Substitutions in a minibinder against a methyltransferase type 11 domain

The starting design is a 66-residue minibinder that sets a strand, a helix and a loop against a methyltransferase type 11 domain-containing protein from Sphingomonadales. All structures and binding outcomes here are computed, not measured.

Target: MTIINIGAEARNDPPYRLLGGDACNLAQHPNNSFDIVHSNSVIEHVGHWAEITAMAKEIQRLAPHYFVQTPNYGFPLEPHYRTLFFHWLPESVRASILTKHKLGFRGPEASFHDAMRNVQTVNLLTARQMAALFPDAKIAREKFAGLSKSLIAIR

Starting design: MDKKLLKRLKKKYPPLMKEIEKNSGGPPDEVFMPAGPTLEERVALYLLQVYGPDPDWKIAIIDPPQ

This is the structural model for those sequences.
């Protein structure tokens, strides 16, 4: 098993092989050099649409199969801040709240500047966005209480 | 897949593993993840639900903290 963790140094730990790298640019690995890419809760953290698109292209380039899980924007609980409806608020409103409160394990941030940087580290995706990123995938759902907690692109 | 890992999953998550063993179709519409798995166990449970037992695959894992 080969593990790619952004910023981790490469090492061999059988049955695992740990590889360092940037999920948006894995040029050191040839096309189809793996049988499957498995990713869990990373794509929402790599940046904005350009970086998210770059990661999706790298996943599709590296293997004929993939399993890509990410929290669903449409789920009412924001799982990183552990706060209902938080991700449905505008970024500046989210940052203002984060200067005043600890939300999950995040904050309170000492300044609005730091809070803005924090809230921009999480960009939750919709099912439409996942389908656009992975047009040949089946979009499966991980359910909680009858609602789609996570979206999963499967090929 | 490692037979030792499969035996551990059957002991740790019996109802889920029985449901996985009953299903043999293509990619599912819904996927379930119980509380408490290690990284290896989580990856195995996802792969079993989607692709079935015993794919001898070279797997790239892109996982937190990034």
């Amino acid at each position: 098993m080969t593990i790619i963790n952004i910023g981790a140094e490469a090492r061999n730990d059988p049955p695992y092989r740990l590889l360092g790298g940037d999920a948006c640019n894995l040029a050191q690995h040839p096309n189809n050099s793996f049988d499957i890419v498995h990713s869990n809760s990373v794509i929402e953290h790599v940046g904005h649409w350009a970086e998210i698109t770059a990661m999706a292209k790298e996943i599709q380039r590296l293997a004929p199969h993939y399993f890509v899980q990410t929290p669903n924007y449409g789920f009412p609980l924001e799982p990183h801040y552990r706060t209902l409806f938080f991700h449905w608020l505008p970024e500046s409103v989210r940052a203002s709240i984060l200067t005043k409160h600890k939300l999950g394990f995040r904050g309170p941030e000492a300044s609005f500047h730091d809070a803005m940087r924090n809230v921009q580290t999480v960009n939750l995706l919709t099912a439409r966005q996942m389908a656009a990123l992975f047009p040949d995938a089946k979009i499966a759902r991980e359910k909680f209480a009858g609602l789609s907690k996570s979206l999963i692109a499967i090929r | 897949m490692d037979k030792k890992l499969l035996k551990r999953l059957k002991k740790k998550y019996p109802p889920l593993m029985k449901e996985i063993e009953k299903n043999s179709g293509g990619p599912p519409d819904e996927v379930f993840m119980p509380a408490g798995p290690t990284l290896e166990e989580r990856v195995a449970l996802y792969l079993l639900q989607v692709y079935g037992p015993d794919p001898d695959w070279k797997i790239a894992i892109i996982d937190p903290p990034q």

The binder's strand, K58 to I62, pairs through its backbone with target T2 and I4 on one side and the stretch from D35 to N40 on the other. Its third helix lies against target H38, F67 and I154, while its loop from P27 to V31 meets target K138, R141 and K143. Every substitution is made in the binder, on the running best.

Trial 1 makes E40V in the third helix, where the glutamate touches and hydrogen-bonds to target Y16. Predicted binding is on par with that of the running best. Valine keeps the contact without the hydrogen bond, suggesting that the bond contributes little. E40 stays.

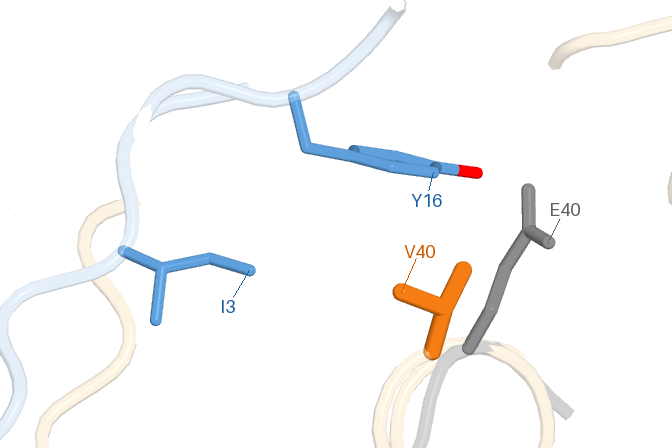
E40V with target I3 and Y16, showing the old side chain in gray, the new one in orange and target residues in blue. In every panel, a dashed line is a polar contact in that particular model; the discussion ignores those that don't recur across predictions.

Trial 2, P27I, replaces a loop proline that rests on target K138 and I154. In the model, the variant looks neither better nor worse than the running best. Isoleucine keeps these contacts and the backbone hydrogen bond to K138, and adds target R155 to no evident benefit. It is not kept.

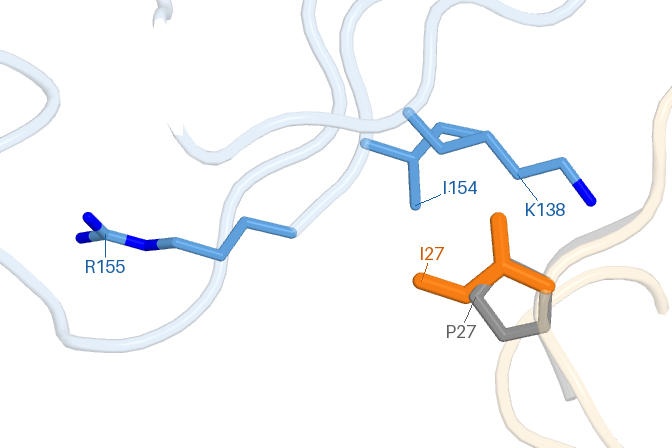
P27I with target K138, I154 and R155.

Trial 3, Y46L, removes a helix tyrosine lying against target H38 and F67. With leucine in place, the binder is predicted to bind more loosely. Both contacts remain, but a flat ring probably covers these aromatic partners better than a smaller, branched side chain. Y46 stays.

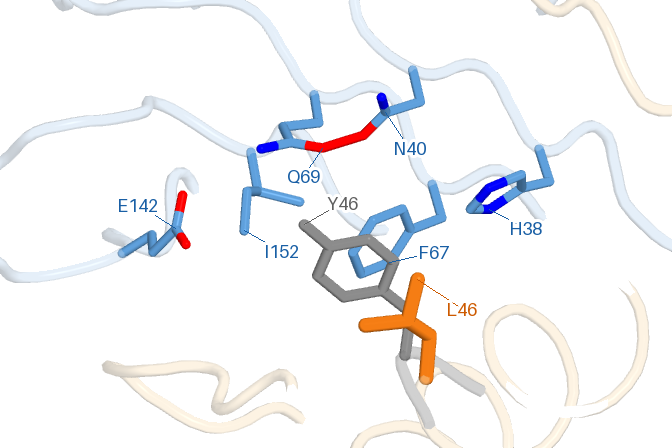
Y46L with target H38, F67 and their neighbors.

Trial 4, D63E, lengthens an aspartate just past the strand that hydrogen-bonds to the backbone of target N40. The variant is expected to be about as able to bind as the running best. Glutamate instead touches target I3 and pairs through its backbone with I4 and I6, while binder P64 loses target S41. Gains and losses may cancel, and D63 stays.

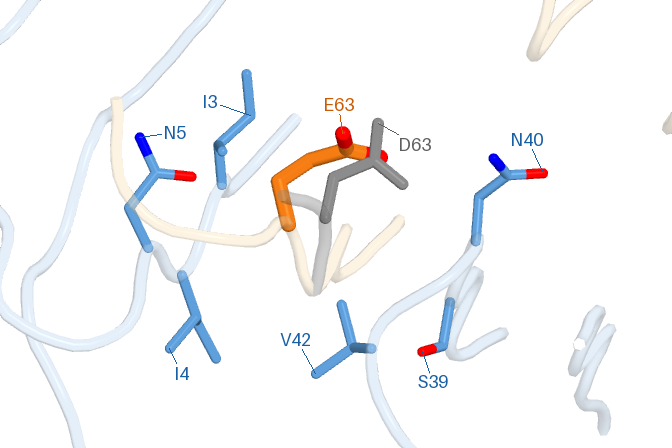
D63E with target I3, I4 and N40.

Trial 5, I61L, changes a strand isoleucine that sits against target M1 and I3. Taken on its own, it appears to favor binding in the prediction. Leucine preserves these contacts and the backbone pairing, and also reaches target H38. Branching farther from the backbone may let it fill this space better. The variant becomes the running best.

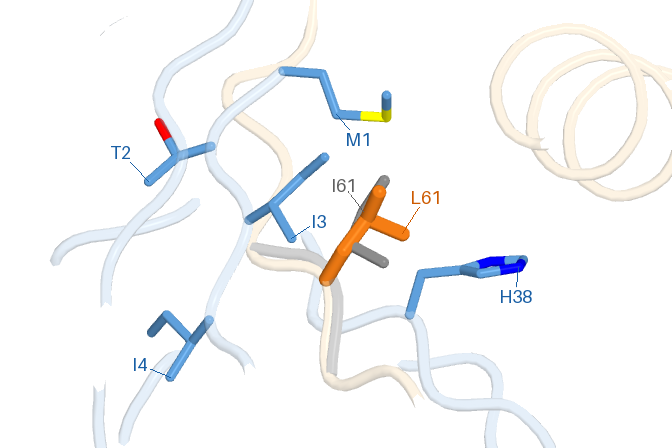
I61L with target M1, I3 and H38.

Trial 6, I62W, enlarges the next strand residue, which nestles among target V37, S39, V42 and M55. Predicted binding is far worse than that of the running best. Tryptophan extends to target A23, L26, I59 and L62 but loses V42 and the backbone hydrogen bond to S39. The ring is probably too bulky for this hydrophobic site, and it is rejected.

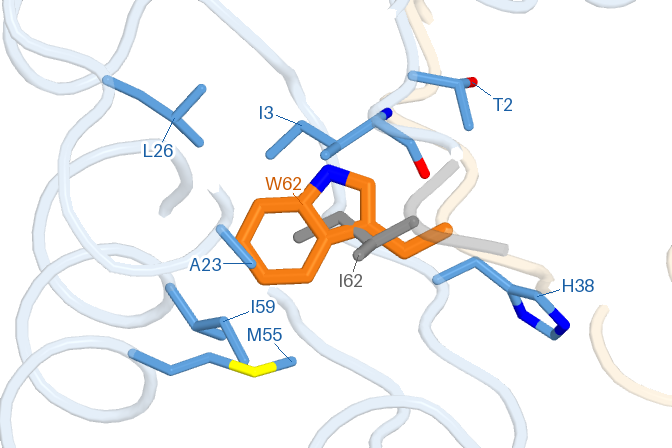
I62W with target A23, L26, M55 and I59.

Trial 7 makes K58Y at the start of the strand. The lysine lies against target F34, hydrogen-bonds to the backbone of S33, pairs through its own backbone with D35 and I36, and sits near the like-charged R17. The modelled variant looks like a far worse binder than the running best. The pose shifts, and tyrosine gives up those contacts for backbone pairing with target N40. A rigid ring may not fit where the flexible lysine does. K58 stays.

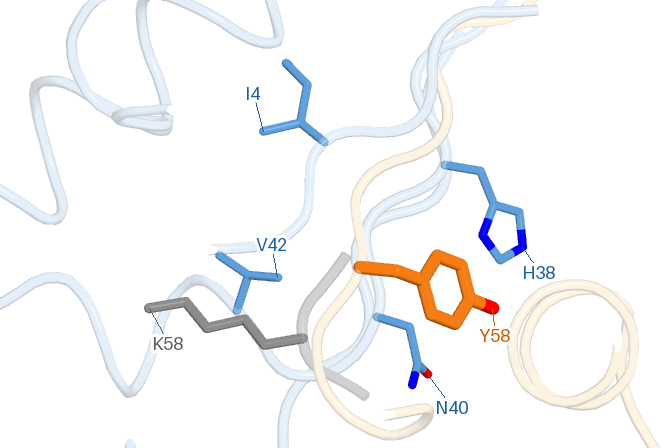
K58Y with target I4, H38, N40 and V42, the old binder laid onto the new pose.

Trial 8, D29L, replaces a loop aspartate that forms a salt bridge with target K138. The binder is then predicted to hold the target more loosely. Leucine touches K138 and retains backbone pairing with target R141, but the salt bridge disappears, as does that between binder E30 and target K143. This basic patch likely favors acidic partners, and D29 stays.

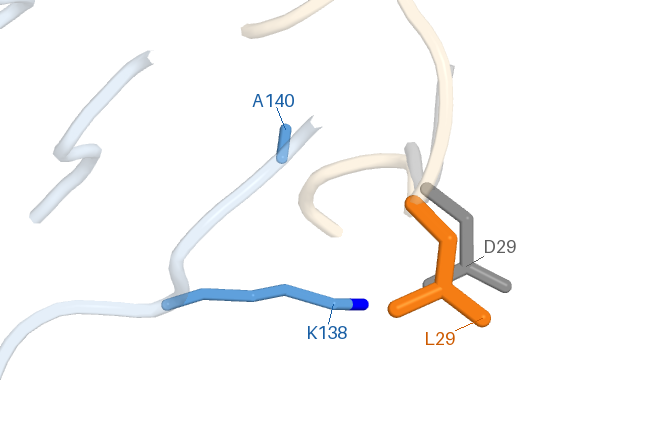
D29L with target K138 and A140.

Trial 9, I59K, alters a strand isoleucine that contacts target I36 and pairs with the backbone of T2. The variant is expected to be far less able to bind. No reliable bound arrangement emerges, so its contacts cannot be read, though burying a charge beside I36 would plausibly be costly. It is discarded.

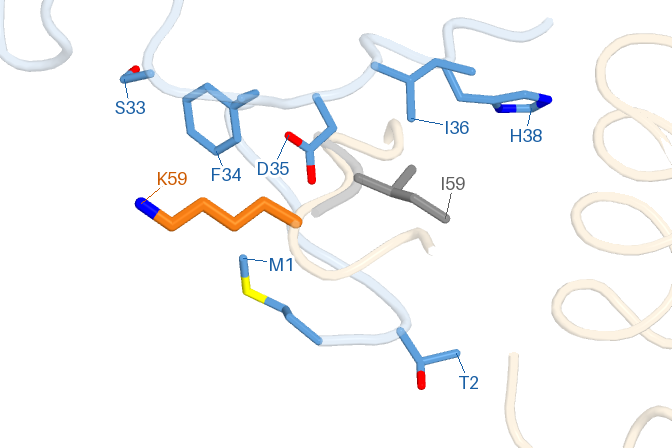
I59K with target M1, T2, I36 and nearby residues.

Trial 10, D56P, changes a loop aspartate that only grazes target D35. By itself, it is predicted to disfavor binding. Proline is just as marginal a contact, but binder Y51 loses target I154 and R155. A stiffer loop might displace the preceding helix, although the local contacts give no explanation. D56 stays.

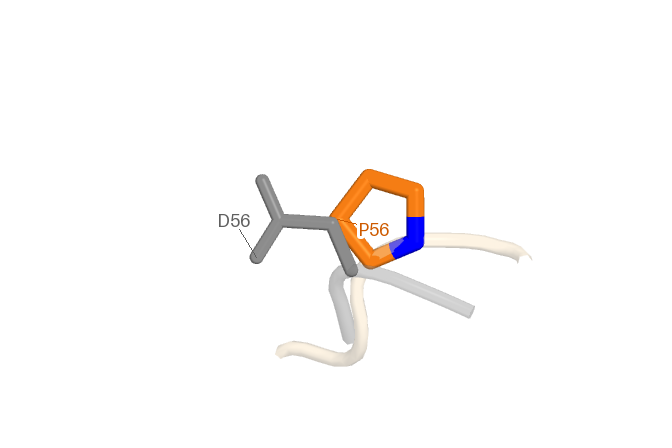
D56P, with no target residue close enough to draw.

Trial 11, I59S, puts a small polar residue in place of the isoleucine against target I36. Computed binding is far worse than that of the running best. Serine keeps the backbone pairing with target T2 and touches M1, but loses I36. Together with I59K, this suggests that the position needs a hydrophobic side chain. The isoleucine stays.

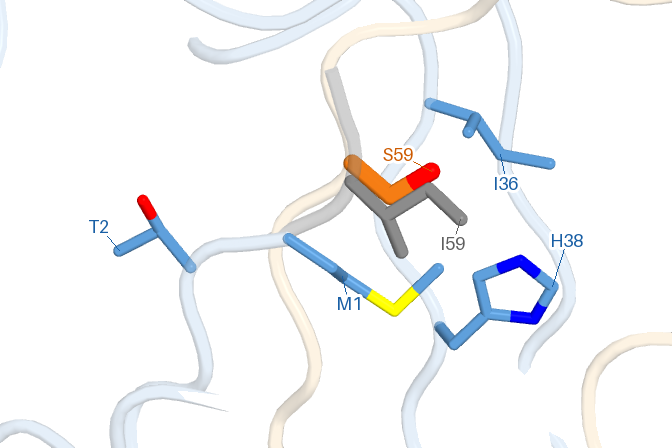
I59S with target M1, T2 and I36.

Trial 12, P65I, replaces a proline in the tail that has no lasting contact with the target. In the prediction, the variant binds neither better nor worse than the running best. Isoleucine merely brushes target A8 and A10, probably burying too little surface to matter. It is not carried forward.

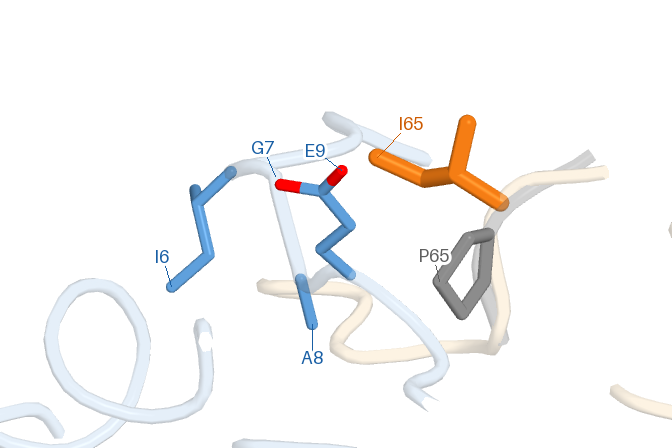
P65I with target I6, G7, A8 and E9.

Trial 13, L61E, changes the leucine that contacts target M1, I3 and H38. With glutamate there, the binder is predicted to bind far more loosely. The new side chain hydrogen-bonds to H38 and touches I3 and N5, while its backbone pairing moves from T2 and I4 to I4 and I6. The added bond likely cannot repay the cost of burying a charge. L61 stays.

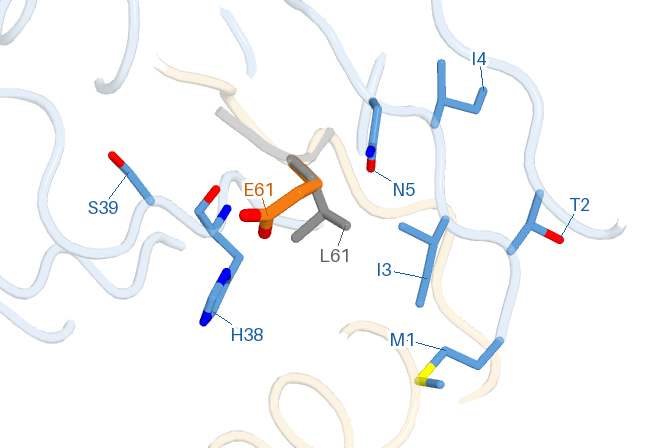
L61E with target I3, N5 and H38.

Trial 14, K58M, swaps the lysine beside target S33 and F34 for an uncharged chain of similar length. The variant is expected to be far less able to bind. Methionine keeps F34 and the backbone bonds to target D35, but the S33 hydrogen bond is lost and the pose shifts. Flexibility alone therefore seems insufficient here, and it is rejected.

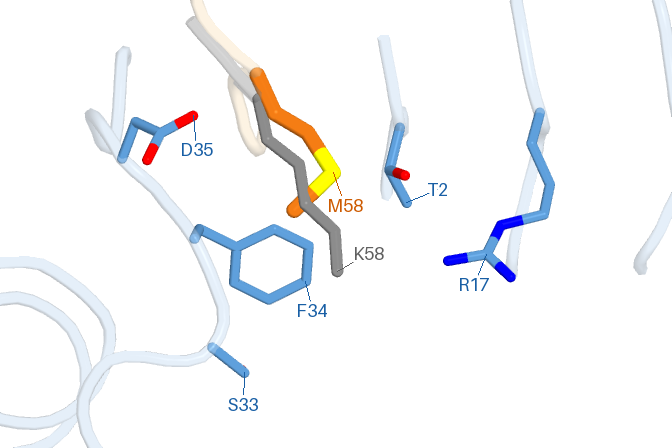
K58M with target R17, S33, F34 and D35.

Trial 15, K58E, reverses the charge of the same lysine, which bonds to target S33 and lies near R17. Taken alone, it appears to disfavor modelled binding, though less than tyrosine or methionine. Glutamate keeps F34 and the backbone pairing but loses the S33 bond, and forms no salt bridge with R17. That bond may matter more than relief of charge repulsion. K58 stays.

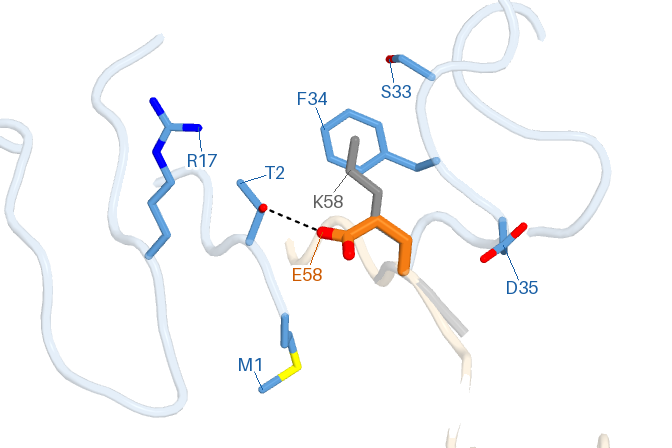
K58E with target R17, S33, F34 and D35.

Trial 16, K58L, places a branched hydrophobic residue at this lysine's site against target F34. Predicted binding is far worse than that of the running best, and the model finds no dependable pose. Across the replacements, the site seems to prefer a polar tip, ideally one that can donate a hydrogen bond to target S33. The lysine is retained.

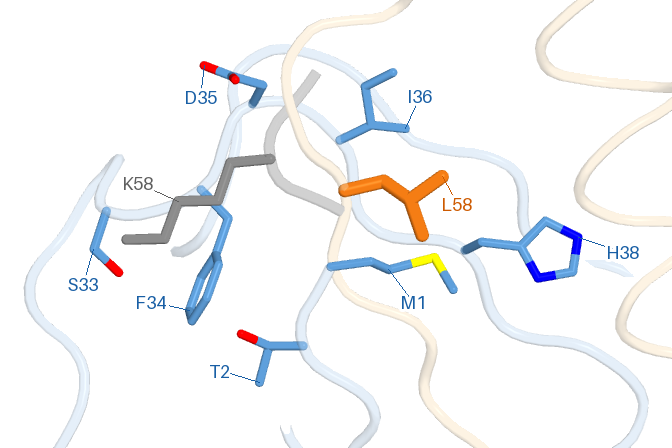
K58L with target S33, F34, D35 and I36.

Trial 17, E21S, shortens a glutamate in the second helix that makes no consistent target contact. The modelled variant looks like a better binder than the running best. Serine makes no steady contact either, but binder V43 gains target I3, and binder D56 and W57 form hydrogen bonds to the backbone of target M1 and T2. Any effect is presumably indirect, and the contacts do not establish its cause. The substitution is kept.

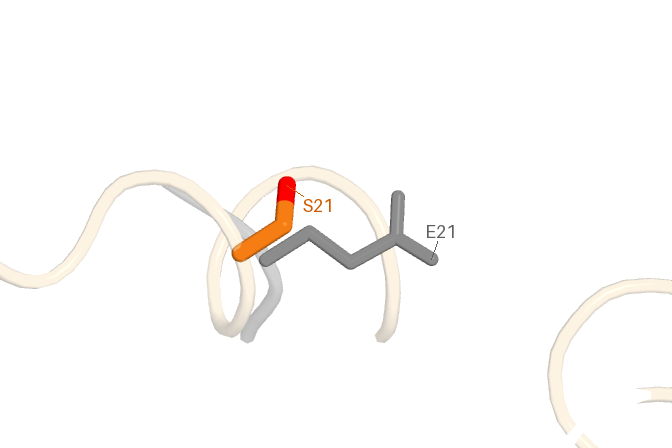
E21S, with no target residue near enough to draw.

The overall best design carries I61L and E21S. It has a confidently modelled interface and is predicted to bind far better than the starting design.

Final design: MDKKLLKRLKKKYPPLMKEISKNSGGPPDEVFMPAGPTLEERVALYLLQVYGPDPDWKIALIDPPQ

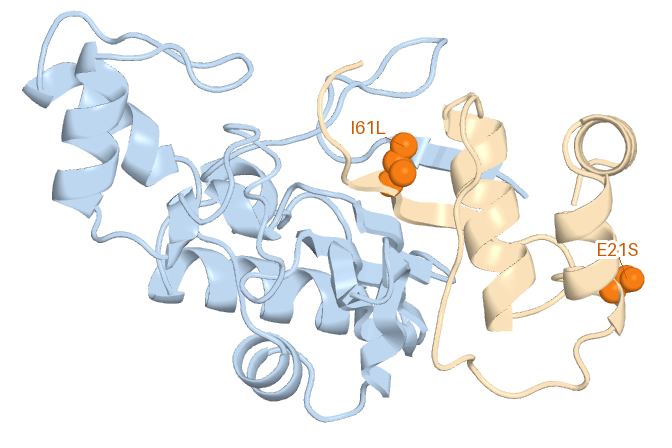
The final complex, with the target in pale blue, the binder in pale orange and side chains that differ from the start as orange spheres.

For this target, the predictions favor a binder strand paired between the target's N-terminal strand and its D35 to N40 segment. On the binder, they favor lysine at 58 to reach target S33, a hydrophobic side chain at 59 against target I36, leucine at 61 against target I3 and H38, and a medium-sized hydrophobic residue at 62 beside target V37 and V42. Beyond the strand, they favor an aromatic ring at 46 over target H38 and F67, an acid at 29 facing target K138, and serine over glutamate at 21. Binder positions 27, 40, 63 and 65 tolerate the changes tried. The predictions argue against lysine or serine at 59, an acid at 61, a large ring at 62, proline at 56, and replacing K58, especially with a hydrophobic residue.